Side-chain swaps in a minibinder against an Enterococcus faecium protein

The starting design is a 63-residue minibinder modelled against a staphopain proregion domain-containing protein from Enterococcus faecium.

Target sequence: MIGIFSIGITNTYASENSNFNINSQPIEEQAINFAKTDFEHSITSILLMENNTETDINYTLGSPFKMLDGENTANSSIFFPVFSDADNTIKYIYTVKKNTNGEYSGSISQFLAKELQNLVDSNITDTTLFFQDNSIYYSDNGQIKLLWKSPLSTEKNGVSSFTEKNDLISVNIKNKSELLTT

Starting design: MEKIKYIEVNGVKVKVRILYDDDDNLHVKLSAKGATPTYYSSDEDLDEVEIFFEGENLVIKVK

Co-folded model of the target and the binder:
């Protein structure tokens, strides 16, 4: 049972109807535990700084994933989709990073949220995400496709393959992390 | 009370909006031309964070 208490609403059905999975390096439990506490502060920042008076909108933190990267292994960002409870779509990406002292920090942005939702709505069942040359790519049946392109990208050489990684796990990001709403 | 600072990251001007709430928690919004805004909160001061770009993505993390 996902640990969201809502009288009259129990949504155990959504994860069984999703065939969308991201192949990811394993996510350490400490990062997930940090996110469960820190995420509410990030949402509060949005409400406070955007003068948002809609106090009844709730957000739920989905299951996290990592992107593969070709050269930036020291910067292993952990991405959590942030779902609106109003329509169950991804509105934000919550990102956790770890510094060299082992301390976690989190931030939240609309970066990548729409593009990721488009993948969730597609017929793709399994994908791997890649960060390379300031752009993000995804795999579709062995083909590498552009997901998000930075204006700073030097894409002239295009990405045709990625470095295979062993020990990937399959993450259904629509499975919501247990985040108690209080 | 909100404060506004501007910093330069790799030649790009970044607007930093800073707000302390009633419990003295720090709230920060980063924005720059061509980037999606990024929000951060902490019970620590702003001097404890690193701000940089990953493509268009404005990133903030504890140093």
């Amino acid at each position: 049972m996902i640990g969201i208490f809502s009288i009259g609403i129990t949504n155990t059905y959504a994860s069984e109807n999703s065939n969308f999975n991201i192949n990811s390096q394993p996510i350490e439990e400490q990062a997930i535990n940090f996110a469960k506490t820190d995420f509410e502060h990030s949402i509060t920042s949005i409400l406070l700084m955007e003068n948002n008076t809609e106090t009844d909108i709730n957000y739920t933190l989905g299951s996290p994933f990592k992107m593969l990267d070709g050269e930036n292994t020291a910067n292993s960002s952990i991405f959590f989709p942030v779902f609106s409870d109003a329509d169950n779509t991804i509105k934000y990406i919550y990102t956790v990073k770890k510094n060299t002292n082992g301390e976690y920090s989190g931030s939240i942005s609309q970066f990548l949220a729409k593009e990721l939702q488009n993948l969730v709505d597609s017929n793709i069942t399994d994908t791997t995400l890649f960060f390379q040359d300031n752009s993000i790519y995804y795999s579709d049946n062995g083909q590498i496709k552009l997901l998000w392109k930075s204006p700073l990208s030097t894409e002239k050489n295009g990405v045709s393959s990625f470095t295979e990684k062993n020990d990937l796990i399959s993450v259904n990001i629509k499975n919501k992390s247990e985040l108690l709403t209080t | 009370m909100e404060k506004i600072k501007y910093i330069e990251v790799n030649g790009v001007k970044v607007k930093v909006r800073i707000l302390y709430d009633d419990d003295d928690n720090l709230h920060v919004k980063l924005s720059a031309k061509g980037a999606t805004p990024t929000y951060y909160s902490s019970d620590e001061d702003l001097d404890e964070v690193e701000i940089f770009f990953e493509g268009e993505n404005l990133v903030i993390k504890v140093k």

The binder's fourth strand lies along a target strand, with binder Y39 pairing backbone to backbone with target I108. The Y39 ring and binder R17, L19, H27 and K29 cover a helical stretch of the target that includes S45, L48, M49 and E50. Binder F52, E54, V59 and K61 gather around target K97. Every structure and every effect on binding described here is predicted by computation, and none is measured.

Trial 1. A35->Y + T36->P + E54->L changes three binder loop residues. A35 has no stable contact, T36 rests on target Q110 and F111, and E54 hydrogen-bonds to target N75 and forms a salt bridge with K97. Predicted binding is much stronger, and the variant becomes the running best. The binder shifts, bringing Y35 against target P151 and L54 against P151 and L152, with a backbone hydrogen bond from L54 to target S150. P36 stays on target Q110, while binder V9 and V12 also reach the target's P151 loop. Covering this nonpolar loop probably helps, although the trial does not separate the swaps.

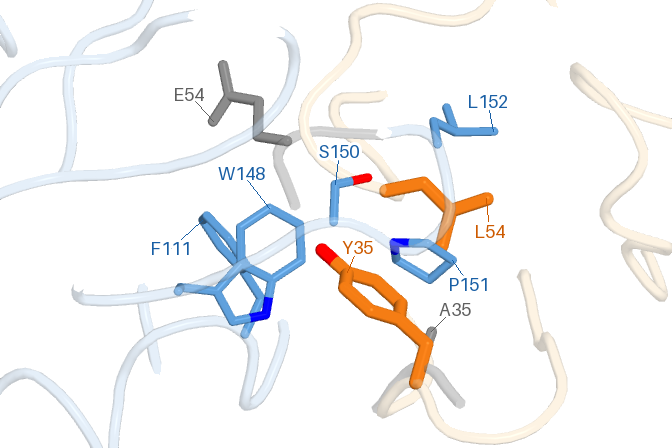
E54->L and A35->Y near target W148, S150, P151 and L152, with the old binder overlaid on the new pose, old side chains gray, new ones orange and target residues blue. Here and below, any dashes link polar atoms that lie close in one sampled model; the text goes by what most predictions agree on, which may be fewer bonds.

Trial 2. Y40->F removes the hydroxyl from a fourth-strand ring lying against target S105. Predicted binding is improved, and the swap is kept. F40 still meets S105, so the local contacts do not explain the gain. It may come from adjustments elsewhere, as binder E50, F52 and G55 now reach target T100, F131 and N134, respectively.

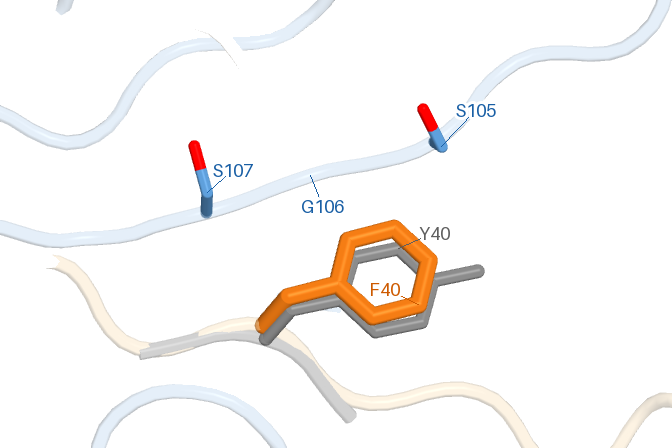
Y40->F beside target S105, G106 and S107.

Trial 3. K29->G + Y39->Q alters two strand residues facing the target helix. K29 touches target M49 and pairs with the charge of E50, while Y39 sits among target I46, M49, E50 and I108 and hydrogen-bonds to E50. The variant scores far below the running best. The pose moves, G29 hardly reaches the target, and Q39 keeps the backbone pairing but loses target I46 and E50. A looser hold on the helix is the likely cause.

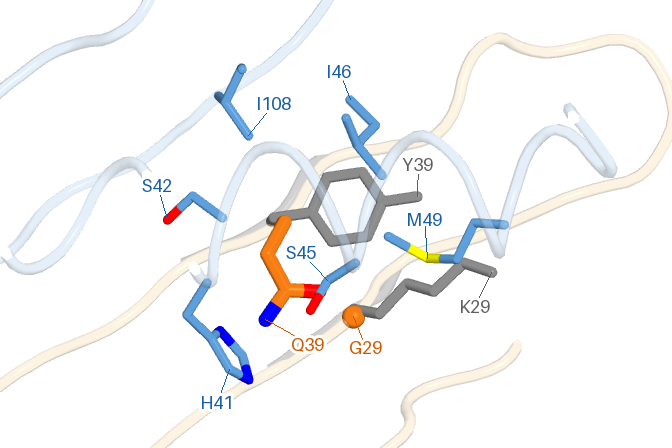
Y39->Q and K29->G near target S45, I46, M49 and I108, with the old binder overlaid on the new pose.

Trial 4. F40->N puts a small amide in place of the ring on target S105. Predicted binding is much weaker, so F40 stays. N40 hydrogen-bonds to the backbone of target G106, but the packing on S105 disappears, as does a salt bridge from binder E50 to target K97. The new bond apparently cannot replace the broad surface of a ring.

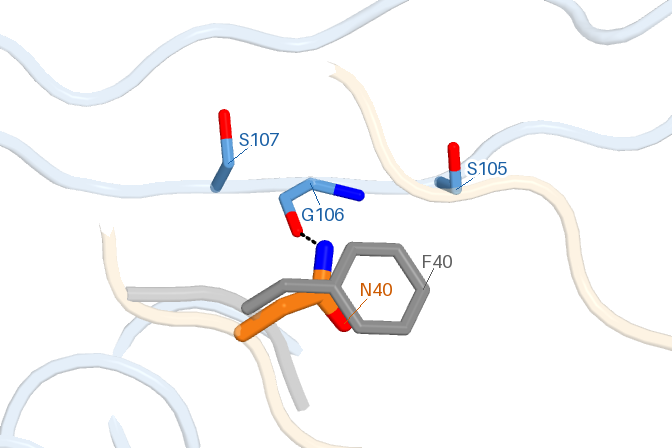
F40->N beside target S105, G106 and S107.

Trial 5. F52->Y adds a hydroxyl to a fifth-strand ring nestled among target F79, F111 and F131. Predicted binding is reduced, and the swap is dropped. Y52 retains target F79 and F111 but touches T95 in place of F131. This aromatic cluster probably offers little to repay a hydroxyl for leaving water.

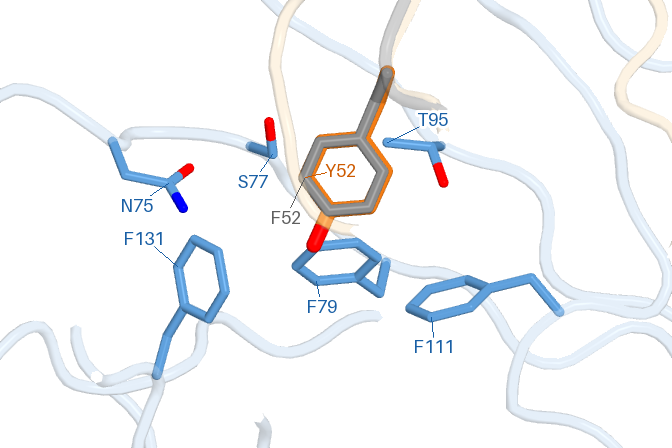
F52->Y among target F79, T95, F111 and F131.

Trial 6. L54->Q places a polar side chain in the loop where leucine covers target P151 and L152 and bonds through its backbone to S150. The result scores far below the running best. Q54 hydrogen-bonds to target S77 instead, the binder shifts, and its V9 and V12 leave target L152. This single swap suggests that leucine's nonpolar packing helps anchor the binder to that loop.

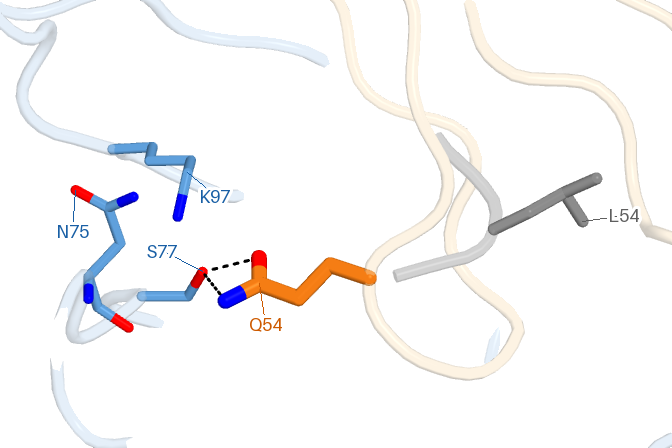
L54->Q near target N75, S77 and K97, with the old binder overlaid on the new pose.

Trial 7. P37->S + T38->W + L54->N changes two residues that hydrogen-bond to target S109, along with the leucine on target P151 and L152. Predicted binding is greatly reduced, and none is kept. S37 and W38 still bond to S109, W38 adds target S107 and F111, and N54 keeps leucine's partners, though binder P36 leaves target Q110. The contacts do not readily explain so large a loss. An amide on a nonpolar patch, a bulky tryptophan or a looser loop could each contribute.

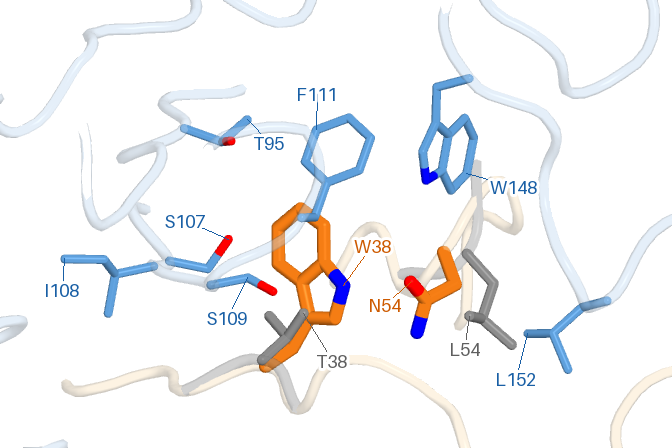
L54->N and T38->W with target S107, S109, F111, W148 and L152.

Trial 8. P37->A + F40->Y + F52->Y replaces the loop proline whose backbone bonds to target S109, the ring on target S105 and the ring in the target's aromatic cluster. The variant scores far below the running best. It cannot be placed reliably on the target, so its contacts are unknown. F52->Y is unfavorable alone and may account for part of the loss.

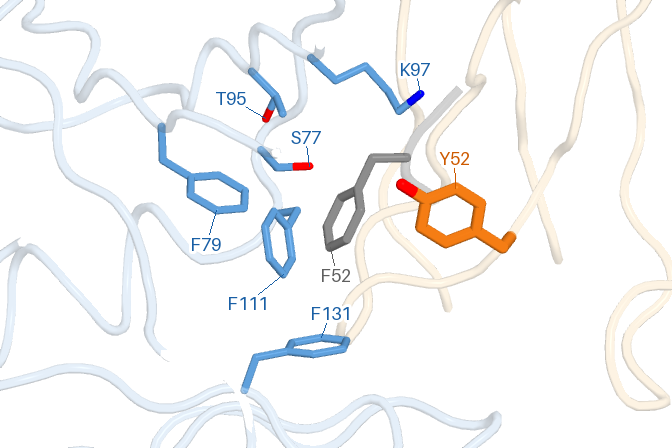
F52->Y near target F79, T95, F111 and F131, with the variant overlaid on the earlier design's pose.

Trial 9. K29->Q removes the charge from the third-strand residue that lies on target M49 and forms a salt bridge with target E50. Predicted binding is essentially unchanged, and K29 stays. Q29 still touches M49 and now hydrogen-bonds to target E50, although binder Y39 loses its packing against target I108. A long, neutral polar side chain seems sufficient here.

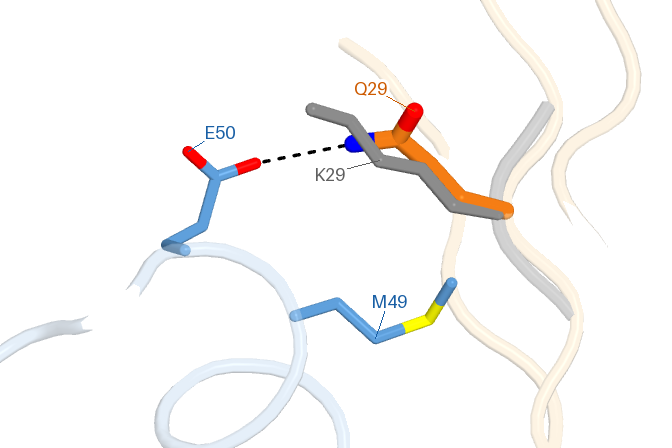
K29->Q beside target M49 and E50.

Trial 10. Y35->A + P36->S + L54->E alters the loops where Y35 meets target P151, P36 meets Q110, and L54 meets S150, P151 and L152. Predicted binding is far weaker, leaving the running best in place. S36 keeps Q110, but A35 has no stable partner, and E54 pairs with target K97 as at the start. The pose shifts, and binder V9 and V12 lose target L152. The salt bridge appears to be a poor exchange for nonpolar packing.

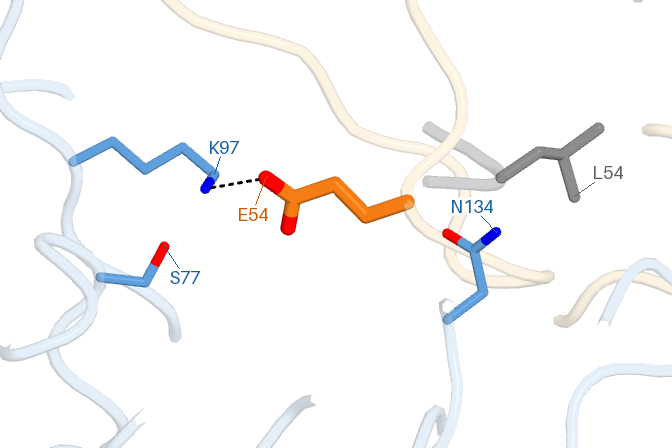
L54->E near target S77, K97 and N134, with the old binder overlaid on the new pose.

Trial 11. Y39->N shortens the residue that spans target I46, M49 and E50 in the helix and I108 in the strand. This scores far below the running best, and no dependable pose emerges. Asparagine is presumably too small and polar to fill the space between helix and strand, which also fits the loss in trial 3.

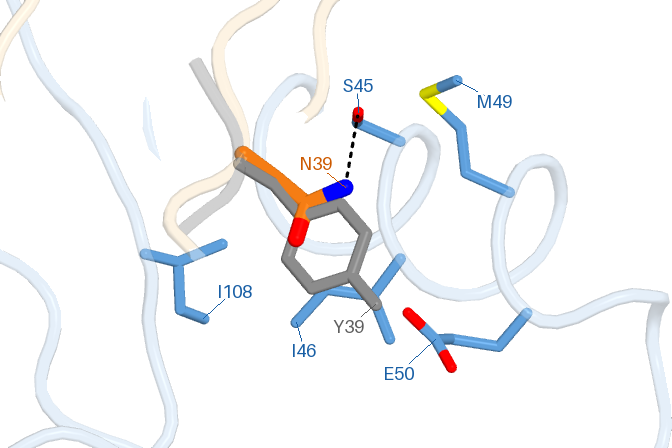
Y39->N with target S45, I46, M49, E50 and I108.

Trial 12. P36->D + I51->Q + G55->Q changes two loop residues and one in the fifth strand. P36 rests on target Q110, I51 grazes target S107, and the G55 backbone bonds to target N134. Predicted binding is sharply reduced, and the swaps are discarded. In the shifted pose, D36 touches target Q110 and F111, while neither glutamine finds a lasting partner. Losing proline and glycine may reshape the loops, and losing isoleucine may unsettle the fold.

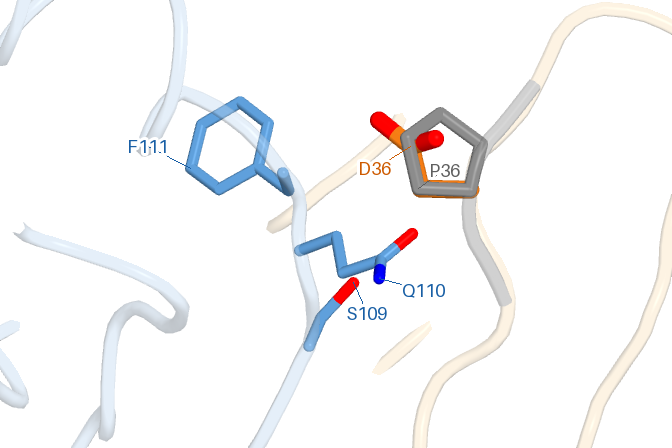
P36->D beside target S109, Q110 and F111.

Trial 13. S41->Y + N57->I replaces two lightly engaged strand residues. S41 only brushes target D38, H41, S42, S45 and G106, and N57 just reaches target S77 and K97. Predicted binding is stronger, and both swaps enter the running best. Y41 lies against target H41 and I57 against target N75 and K97, while binder F40 and F52 add target S107 and T95, respectively. Fuller packing at loosely filled sites is a plausible reason, though neither swap is tested alone.

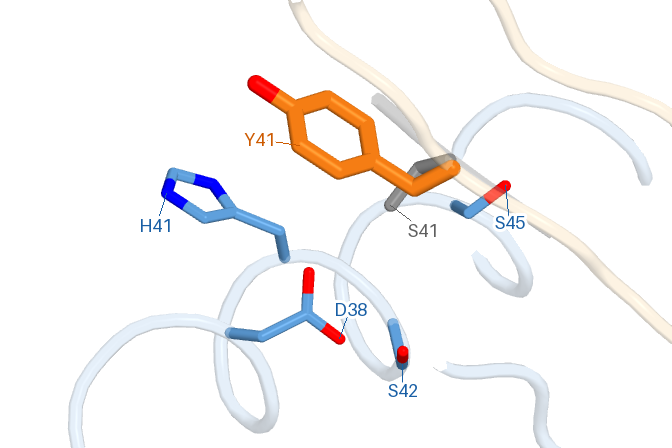
Binder S41->Y near target D38, H41, S42 and S45.

Trial 14. Y35->A + E56->K + I57->N changes the loop ring on target W148 and P151 and two sixth-strand residues. E56 bonds to target N134 and touches L152, and I57 contacts target N75 and K97. The variant scores about level with the running best and is not adopted. A35 still reaches target P151, K56 keeps L152, and N57 keeps K97. These positions seem tolerant, unless opposing effects cancel.

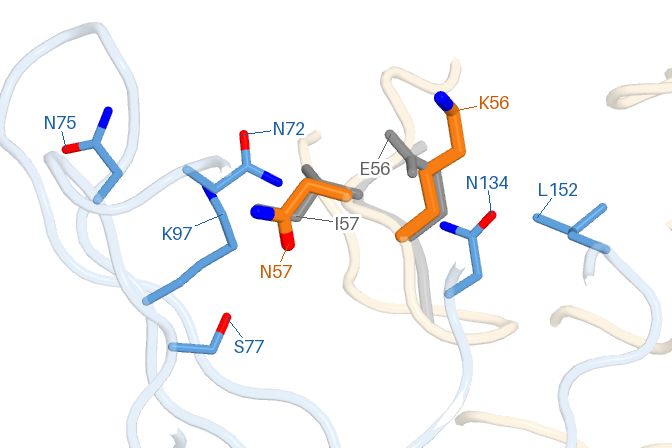
I57->N and E56->K near target N75, S77, K97, N134 and L152.

Trial 15. I57->N + K61->P alters the sixth strand, where I57 meets target N75 and K97 and K61 has no persistent contact. Predicted binding is about the same, so the running best stands. N57 retains K97, and P61 remains unengaged. Together with trial 14, this suggests that isoleucine at 57 is dispensable.

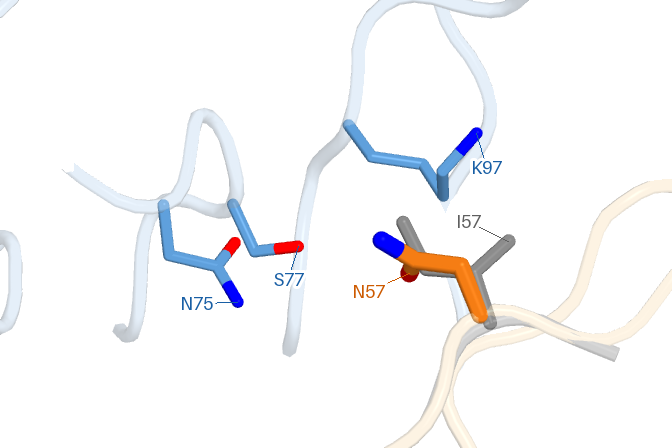
I57->N beside target N75, S77 and K97.

Trial 16. N10->M + F40->Y replaces a loop asparagine bonded to the backbone of target L152 and the ring on target S105 and S107. Predicted binding is effectively unchanged, and neither swap is kept. M10 lies against L152 and Y40 keeps both serines, while binder I57 loses target N75. The advantage of phenylalanine in trial 2 may depend on the surrounding design, or M10 may offset a cost.

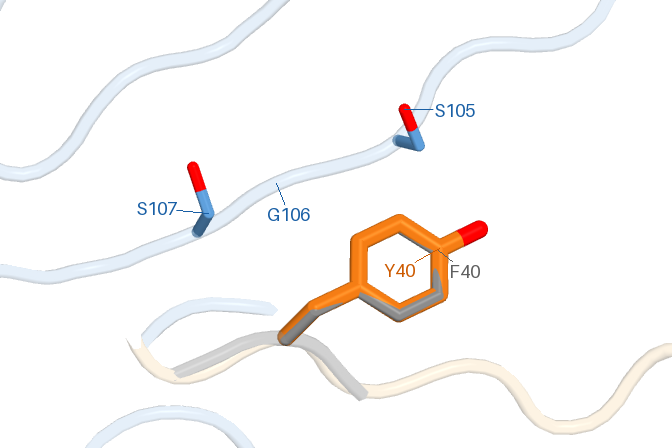
F40->Y beside target S105, G106 and S107.

The best design overall comes from trial 13 and carries A35->Y + T36->P + Y40->F + S41->Y + E54->L + N57->I. Its predicted binding is much stronger than that of the starting design, and its interface is modelled with confidence.

Final design: MEKIKYIEVNGVKVKVRILYDDDDNLHVKLSAKGYPPTYFYSDEDLDEVEIFFLGEILVIKVK

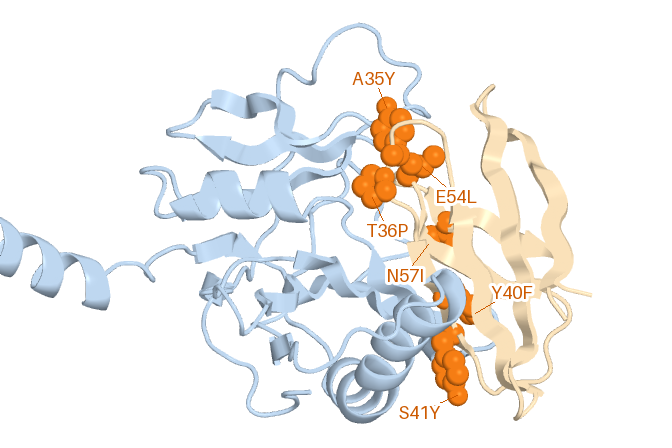
The whole final complex, with the target pale blue, the binder pale orange and the side chains that differ from the start as orange spheres.

The predictions favor a binder that pairs its backbone with target I108 and fills the nonpolar surfaces nearby. The main binder positions are a tyrosine at 39 between the target's helix and strand, a phenylalanine at 52 among target F79, F111 and F131, and a leucine at 54 on target P151 and L152. Position 40 favors an aromatic ring, with phenylalanine the safer choice. Binder R17, L19, H27 and K29 cover the helix, and glutamine serves about as well as lysine at 29. Tyrosine at 41 and isoleucine at 57 help when introduced together, although 57 appears tolerant, as do 35, 56 and 61. The predictions disfavor small amides at 39 or 40, a hydroxyl on the ring at 52, and polar or charged residues at 54, even where these make a new hydrogen bond or salt bridge.